# Substitutions in an antibody Fv against a Bifidobacterium XRE family regulator

The starting design was an antibody Fv modelled against an XRE family transcriptional regulator from Bifidobacterium, where it sat on a largely helical, nonpolar patch. All structures and changes in binding described here were predicted, and none was measured.

Target sequence: MAYQIEFKPGFLERAKRMSGLKTDSAFAGALGISESALSKARKTGVATPALIVGLYAAFGFQPGEVTTIGQHNESAGQSLAA

Starting design: VH: QVQLQESGPGLVKPSETLSLTCTVSGGSINGRNVFWGWIRQPPGKGLEWIGSILGIFIVLYNPSLKSRVTISVDTSKNQFSLKMNSMTAADTAVYYCAREDLFISTRGGPTLQLYFAYWGQGTLVTVSS VL: QSALTQPPSVSGAPGQRVAISCTGSSAKTDDDLVMHWYQQLPRTAPKLLIYGDDKRPSGVPDRFSGSQSGTSASLVITGLQPEDEADYFCQSLDGDSMIIVFGTGTKVTVL

Here is the predicted structure of the unmutated complex.
């Protein structure tokens, strides 16, 4: 089983609200992901590498600001802090 | 124009750690939409991505190499570095550093993309006794 | 883990058209595969040739073009010249994992 990295509770909705983008289509487009990928992230809470990169590139959110990487959670380093 | 130059030893003994540095000139190493990457090519073979770093915040690694690779940035020297532990003869290759550009492709739907816009000249690293 | 397959070699006479295919093996993606291409002249570093399927950076001759359909892409060289003899690599990004993959490489020989 691979480890999963999750968004902080409510983060995606706060980010969308802060972006001023009113539709999921516009928000996903700004992140460089599909609407289905955004919908999946909302349902699962999983912060995929693509979402982390997109959030940083579009809005400057650092990985530590957006995820629940705790002091005792060790996650795959593919897209998060090294 | 951005230029990249690899530096480091050309010879590494088996089991030792490779340490390479890429010096960036003609542009800042910091950028929100720019990654910095390491790629290698064994003699006569294809290209293998090792890993990429965006500023000091996001590091992406090739899963097959991740357990023994570390990529880091020294912003004060405008440099980024590669360390690769436990070198073997199979790691003999030309090592390239590169600047990667990030953009969003809109064909078929929005998709994040990374491509290697500028390459260093490469440095041959031989793993031998 | 996705793989990008290219023919090992293609050849053509000067002035001819050659095409290099690059085929992804992934069957499950929400988006089309986006392809980038590199030229590697003998004993030199790779150089970006095409990005975003069909975009040419400044300085790349217009005899180089790219296209893409589904999980397959092509680099086309028209008016083949002796200096086009090189290795050519495709490259893509797996959108979910952010893993970069290069194609197996194609040697172009000018006869």
């Amino acid at each position: 089983m691979a480890y999963q990295i999750e968004f902080k509770p409510g983060f995606l909705e706060r980010a969308k609200r802060m972006s001023g983008l009113k539709t999921d289509s516009a928000f996903a487009g700004a992140l460089g992901i599909s609407e289905s990928a955004l919908s999946k992230a909302r349902k699962t809470g999983v912060a995929t590498p693509a979402l982390i990169v997109g959030l940083y590139a579009a809005f400057g959110f650092q990985p530590g600001e957006v995820t629940t990487i705790g002091q005792h959670n060790e996650s795959a380093g593919q897209s998060l802090a090294a | 124009q951005v230029q990249l130059q690899e530096s480091g030893p050309g010879l590494v003994k088996p089991s030792e750690t490779l340490s390479l540095t890429c010096t960036v000139s003609g542009g800042s190493i910091n950028g929100r939409n720019v990654f910095w990457g390491w790629i290698r090519q064994p003699p006569g073979k294809g290209l293998e991505w090792i890993g990429s770093i965006l500023g000091i915040f996001i590091v992406l690694y090739n899963p097959s190499l991740k357990s023994r690779v570390t990529i880091s940035v020294d912003t004060s020297k405008n440099q980024f570095s590669l360390k690769m532990n436990s070198m073997t003869a199979a790691d003999t290759a030309v090592y390239y550093c590169a600047r990667e550009d990030l953009f969003i492709s809109t064909r078929g739907g929005p998709t994040l993309q990374l491509y290697f816009a500028y390459w260093g000249q490469g440095t041959l690293v031989t793993v031998s006794s | 883990q996705s793989a990008l397959t290219q023919p090992p070699s293609v050849s053509g006479a000067p002035g001819q058209r050659v095409a290099i295919s690059c085929t992804g093996s992934s069957a499950k993606t929400d988006d089309d595969l986006v392809m980038h291409w590199y030229q590697q002249l003998p004993r030199t570093a790779p150089k970006l040739l095409i990005y975003g399927d069909d975009k040419r950076p400044s300085g790349v001759p217009d005899r180089f073009s790219g296209s893409q359909s589904g999980t397959s892409a092509s680099l086309v060289i028209t008016g083949l010249q002796p200096e086009d003899e090189a290795d050519y690599f495709c490259q893509s990004l797996d959108g979910d994992s952010m893993i970069i993959v290069f194609g197996t490489g194609t040697k172009v020989t000018v006869l």

Residues are numbered sequentially along each chain, not by an antibody scheme. In CDR-H2, heavy-chain L54, F57 and I58 gathered around target Y56. In CDR-H1, heavy-chain R32 lay against target Y56 and G60 and hydrogen-bonded to the A57 backbone, while heavy-chain F35 met target V53.

CDR-H3 covered target G32 with heavy-chain I104, P110 and L112, the last forming a backbone-to-backbone hydrogen bond with it. Light-chain M98 rested on target P49, A50 and V53. Each design was compared with the parent sequence, meaning the best one up to that point.

## Heavy-chain L54F

Heavy-chain L54F gave a far poorer predicted binder and was dropped. The CDR-H2 leucine had rested on target Y56, but with phenylalanine the complex could not be placed reliably. The ring may have been too bulky for the space beside the tyrosine.

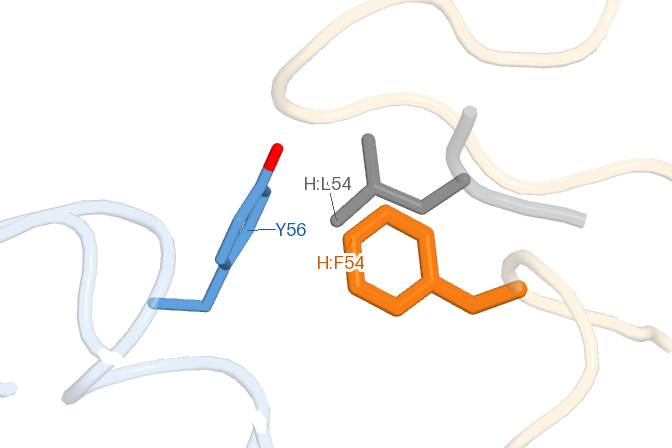
Heavy-chain L54F near target Y56, with the old side chain gray, the new one orange and the target blue. The close-ups each come from a single predicted structure, whose polar contacts are dashed; the text goes by what most predictions agree on, which may be fewer bonds.

## Heavy-chain T111S

Heavy-chain T111S came out ahead in the prediction and entered the parent sequence. Both threonine and serine only grazed target G32, so the contacts did not explain the gain. Losing a methyl group may have eased the local shape of CDR-H3.

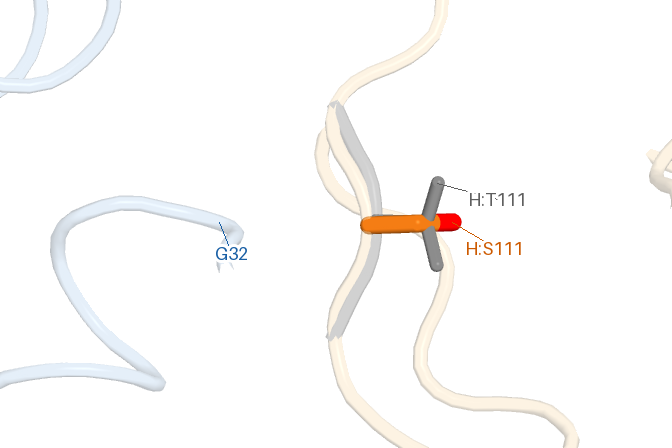
Heavy-chain T111S near target G32.

## Heavy-chain N33R+V34I

With heavy-chain N33R+V34I, predicted binding was stronger, and both CDR-H1 substitutions were carried forward. The longer arginine settled against target A57, which asparagine had only brushed. Heavy-chain position 34 made no lasting target contact before or after. Neither substitution was tried alone, so the credit could not be divided.

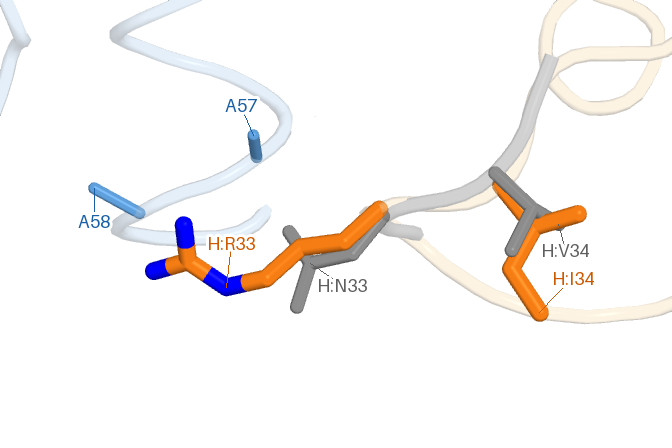
Heavy-chain N33R+V34I with target A57 and A58.

## Heavy-chain R32K

Heavy-chain R32K was predicted to be harmless but no improvement, and arginine stayed. Lysine kept the contact with target Y56 and lost that with G60. This suggested that a long, positively charged side chain along the tyrosine was sufficient.

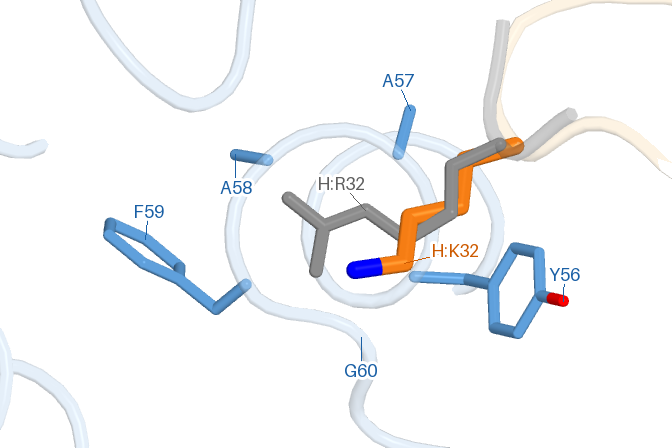
Heavy-chain R32K with target Y56 through G60.

## Heavy-chain L60G

Predicted binding was far weaker with heavy-chain L60G, which was discarded. Neither residue at this CDR-H2 position held a target contact, yet the binding pose moved. Heavy-chain I58 came away from target I52, V53 and Y56, while heavy-chain V59 picked up target V53. Leucine probably supported the loop in a way that flexible glycine could not.

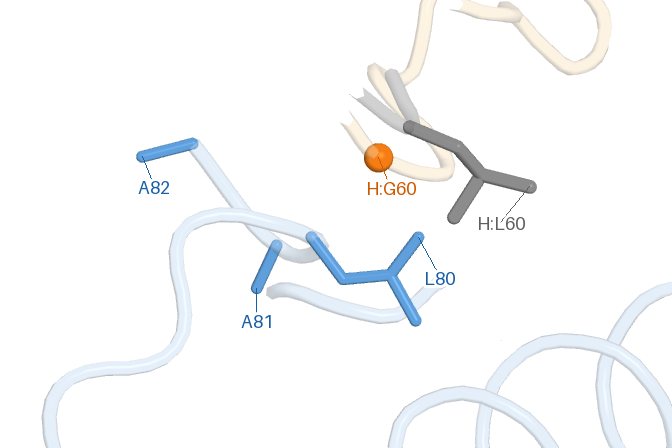
Heavy-chain L60G with target L80, A81 and A82.

## Heavy-chain P110K

The heavy-chain P110K design fell behind in the prediction and was not kept. Proline had fitted against target G29, G32 and I33, whereas lysine hardly reached them. Glycines leave the target backbone exposed, and a compact ring probably suited that surface better than a mobile, charged chain.

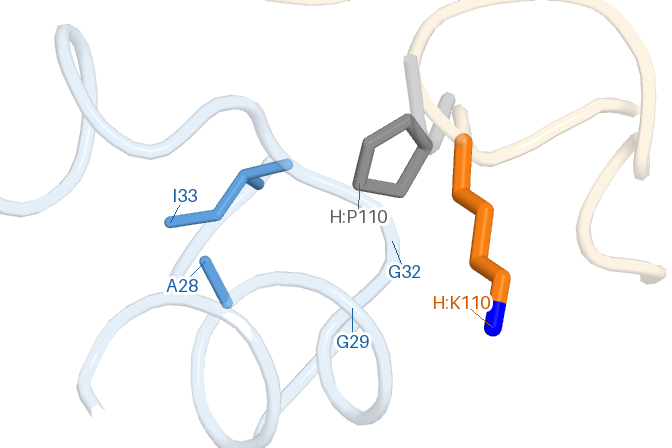
Heavy-chain P110K with target A28, G29, G32 and I33.

## Heavy-chain R32F+L60I

Heavy-chain R32F+L60I was a poorer predicted binder, leaving the parent sequence unchanged. Phenylalanine stayed on target Y56 but exchanged arginine's contact with G60 for A57. Isoleucine brushed target P49 and Q78, where leucine had made no lasting contact. Either the lost charge or the altered branching in CDR-H2 could have been responsible.

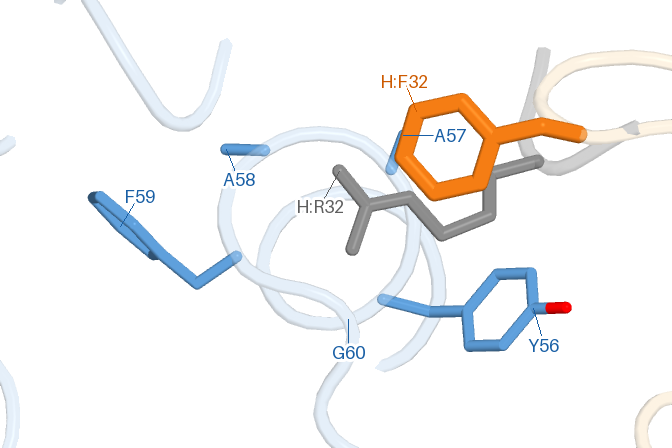
Heavy-chain R32F with target Y56 through G60.

## Heavy-chain R33K+F35W

Heavy-chain R33K+F35W was predicted to be very harmful and was rejected. Lysine still met target A57, and tryptophan still met target V53. Elsewhere, heavy-chain I58 left target Y56, and light-chain D96 lost its backbone hydrogen bond with target A50. The larger ring may have wedged the surfaces apart, although its effect was not separated from the lysine's.

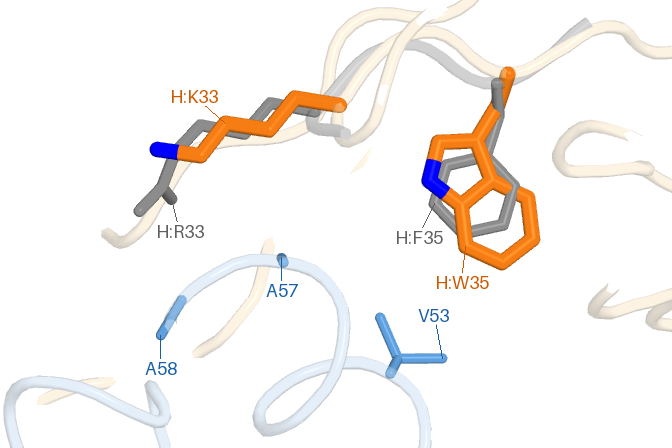
Heavy-chain R33K+F35W with target V53, A57 and A58.

## Heavy-chain R33Y

Heavy-chain R33Y weakened predicted binding, so arginine remained. Tyrosine kept the contact with target A57 and added a hydrogen bond to its backbone, and heavy-chain R32 also gained contact with that alanine. These additions did not account for the loss, a reminder that a new hydrogen bond need not improve a design.

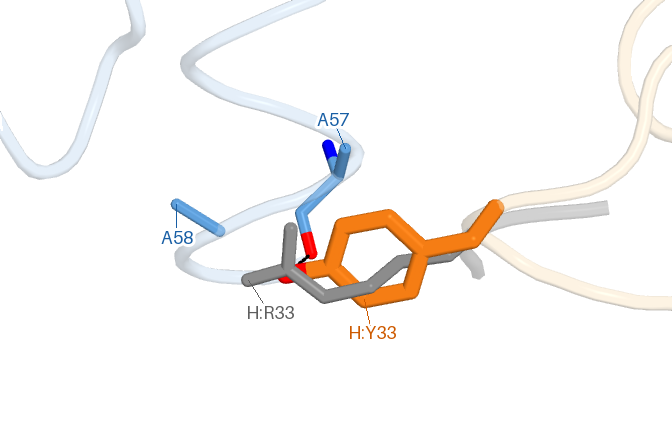
Heavy-chain R33Y with target A57 and A58.

## Heavy-chain F57V

Heavy-chain F57V came out level in the prediction and was not adopted. Valine retained target Y56 and P63, lost Q62 and formed a backbone-to-backbone hydrogen bond with A81. Heavy-chain R33 slipped off target A57. The aromatic ring appeared dispensable, though gains and losses may have cancelled.

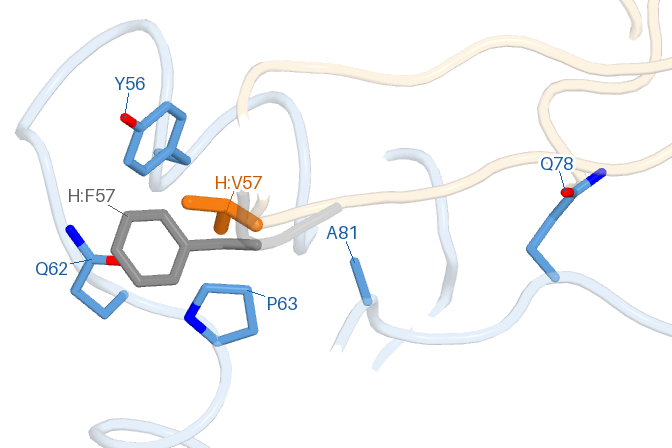
Heavy-chain F57V with target Y56, Q62, P63, Q78 and A81.

## Heavy-chain Y61V

Predicted binding was about the same with heavy-chain Y61V, and the parent sequence stood. The CDR-H2 tyrosine had no persistent target contact, while valine gained a backbone hydrogen bond to target Q78. Heavy-chain R33 again lost target A57. Reaching toward the target's C-terminal end brought no net benefit.

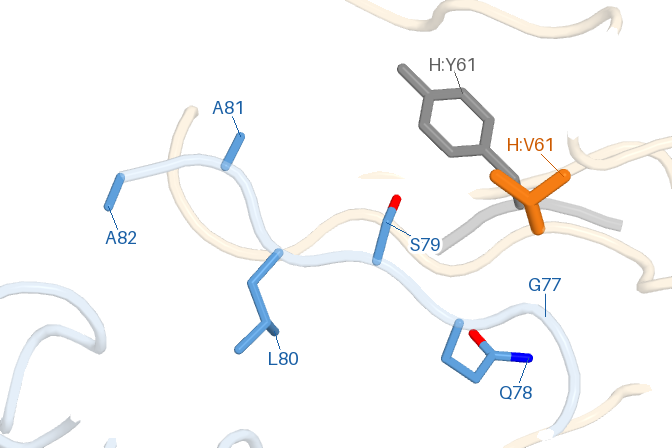
Heavy-chain Y61V with target G77 through A82.

## Heavy-chain I104D

Heavy-chain I104D was predicted to be harmful and was set aside. The CDR-H3 isoleucine had covered target G32, but aspartate found no stable partner. Heavy-chain L112 also lost target A50, and heavy-chain R33 lost target A57. A carboxylate is costly to remove from water, and this nonpolar patch probably offered nothing in return.

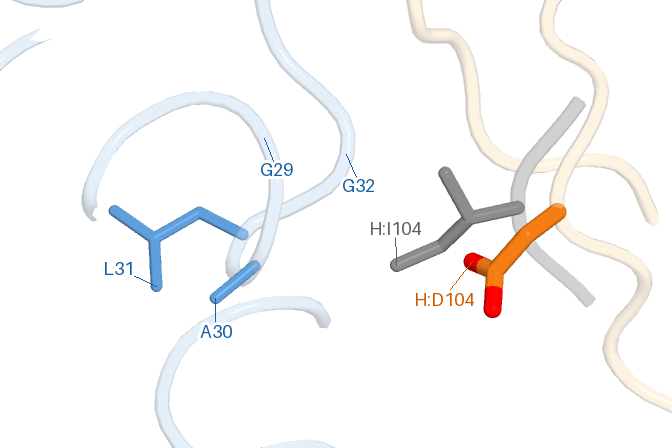
Heavy-chain I104D with target G29 through G32.

## Light-chain S97G

Light-chain S97G made little difference to predicted binding and was not retained. Serine and glycine each only skimmed target P49, suggesting that the hydroxyl at this CDR-L3 position contributed little.

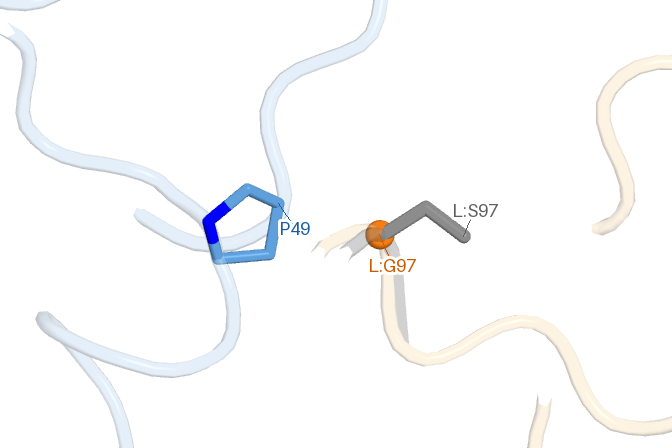
Light-chain S97G near target P49.

## Heavy-chain F57E

Heavy-chain F57E produced a better predicted binder, which became the parent sequence. Glutamate gave up phenylalanine's contacts with target Y56 and Q62, stayed on P63 and hydrogen-bonded to the G64 backbone. Heavy-chain R33 lost target A57, and heavy-chain I58 lost target V53.

Target P63 and G64 lay at the start of a helical stretch, where backbone NH groups are often free to bond with a carboxylate. That pairing plausibly outweighed the lost packing. It would also explain why valine, whose side chain cannot accept a hydrogen bond, had only matched phenylalanine.

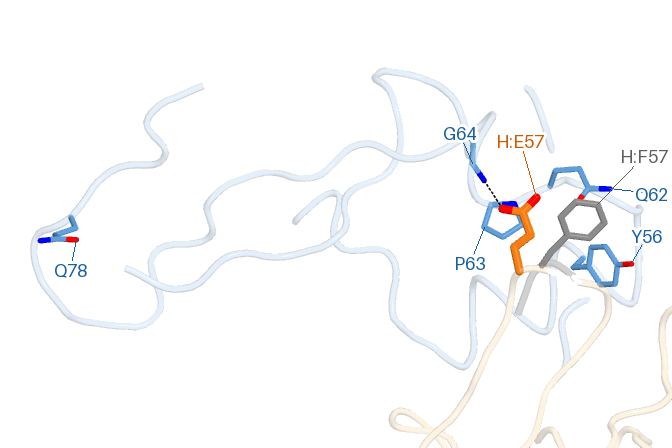
Heavy-chain F57E with target Y56, Q62, P63, G64 and Q78.

## Light-chain I99V

Light-chain I99V was neutral in the prediction, and isoleucine was kept. Although next to light-chain M98 in CDR-L3, neither residue engaged the target steadily, so the shorter side chain had no contact to lose.

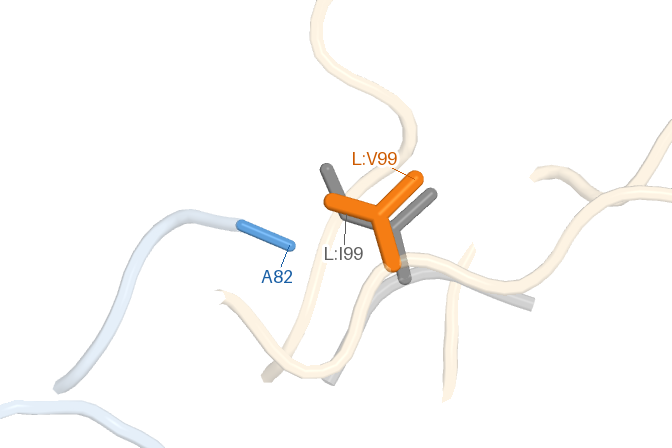
Light-chain I99V with target A82.

## Light-chain D30G

With light-chain D30G, predicted binding was essentially unchanged, and the substitution was left out. This CDR-L1 position stayed clear of the target as either residue, and its charge appeared unimportant.

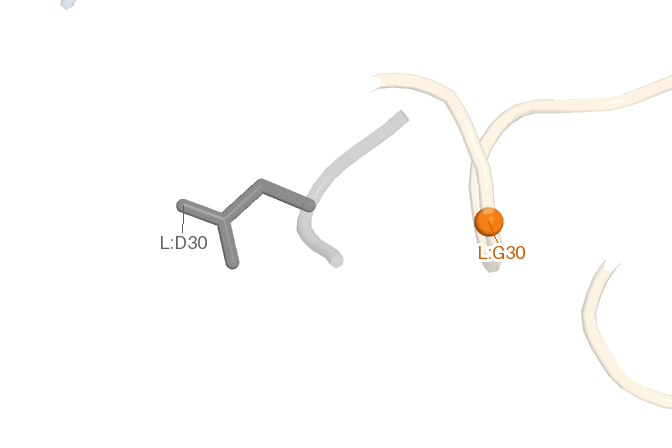
Light-chain D30G, with the old binder laid onto the new pose and no target residue near enough to draw.

## Light-chain S97T

The light-chain S97T design tied with the parent sequence in the prediction and did not replace it. Threonine, like serine, made only glancing contact with target P49. Together with the glycine result, this suggested a peripheral position tolerant of small residues.

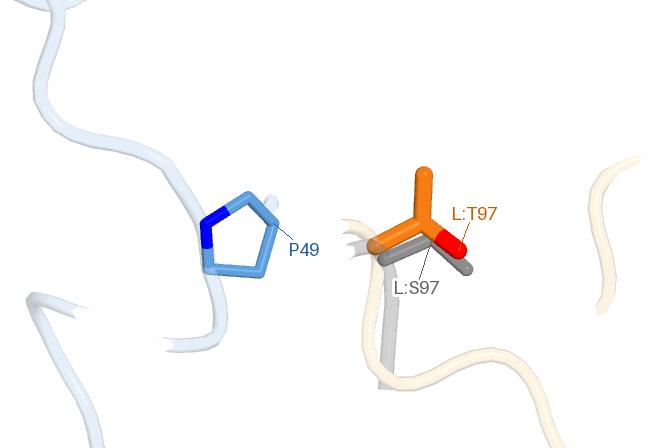
Light-chain S97T near target P49.

## Heavy-chain G108P

Heavy-chain G108P was predicted to be neither helpful nor harmful and was not carried forward. Neither residue held on to the target. This part of CDR-H3 apparently accepted a stiffer backbone without benefiting from it.

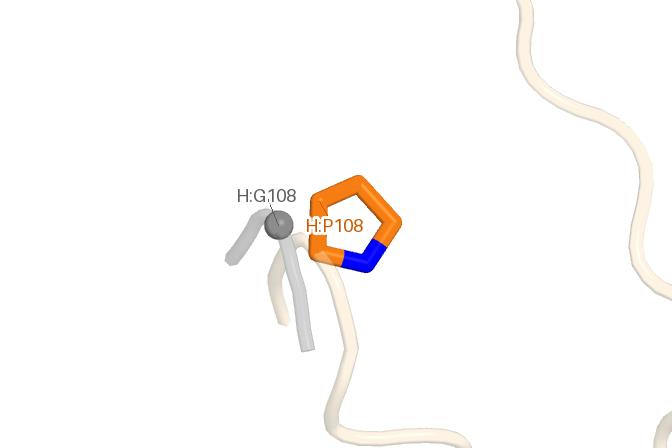
Heavy-chain G108P, with no target residue near enough to draw.

## Heavy-chain N33R+V34I+F57E+T111S

The best design overall carried heavy-chain N33R+V34I+F57E+T111S and an unchanged light chain. It was a far better predicted binder than the starting design, with moderate confidence in the modelled interface.

Final design: VH: QVQLQESGPGLVKPSETLSLTCTVSGGSINGRRIFWGWIRQPPGKGLEWIGSILGIEIVLYNPSLKSRVTISVDTSKNQFSLKMNSMTAADTAVYYCAREDLFISTRGGPSLQLYFAYWGQGTLVTVSS VL: QSALTQPPSVSGAPGQRVAISCTGSSAKTDDDLVMHWYQQLPRTAPKLLIYGDDKRPSGVPDRFSGSQSGTSASLVITGLQPEDEADYFCQSLDGDSMIIVFGTGTKVTVL

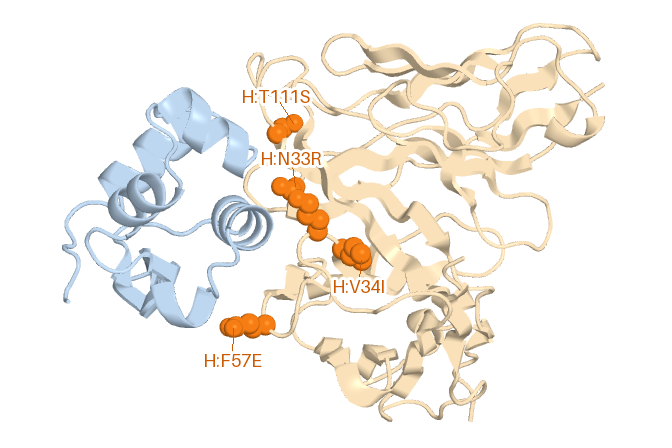
The whole final complex, with the target pale blue, the binder pale orange and the side chains of heavy-chain N33R+V34I+F57E+T111S as orange spheres.

## What this target wants from a binder

The predictions favored hydrophobic side chains over the target helix bearing P49, A50, I52, V53 and Y56. Heavy-chain F35, L54, I58, L102 and L112 and light-chain M98 supplied that cover. Around target G32, they favored nonpolar heavy-chain I104 and compact P110. Backbone hydrogen bonds joined heavy-chain L112 to target G32 and light-chain D96 to target A50.

Charge was favored at the edge of the patch. Glutamate at heavy-chain position 57 suited the target G64 backbone, and arginine or lysine at heavy-chain position 32 served beside target Y56. The predictions also preferred heavy-chain R33 and I34 as a pair, and heavy-chain S111 for reasons the contacts did not reveal.

They disfavored extra bulk in the centre (heavy-chain L54F, and possibly F35W), charge against the target's glycine-rich surface (heavy-chain I104D and P110K), tyrosine at heavy-chain position 33, and glycine in place of heavy-chain L60, which seemed to support CDR-H2. The substitutions tried at heavy-chain positions 61 and 108 and light-chain positions 30, 97 and 99 were tolerated but offered no predicted gain.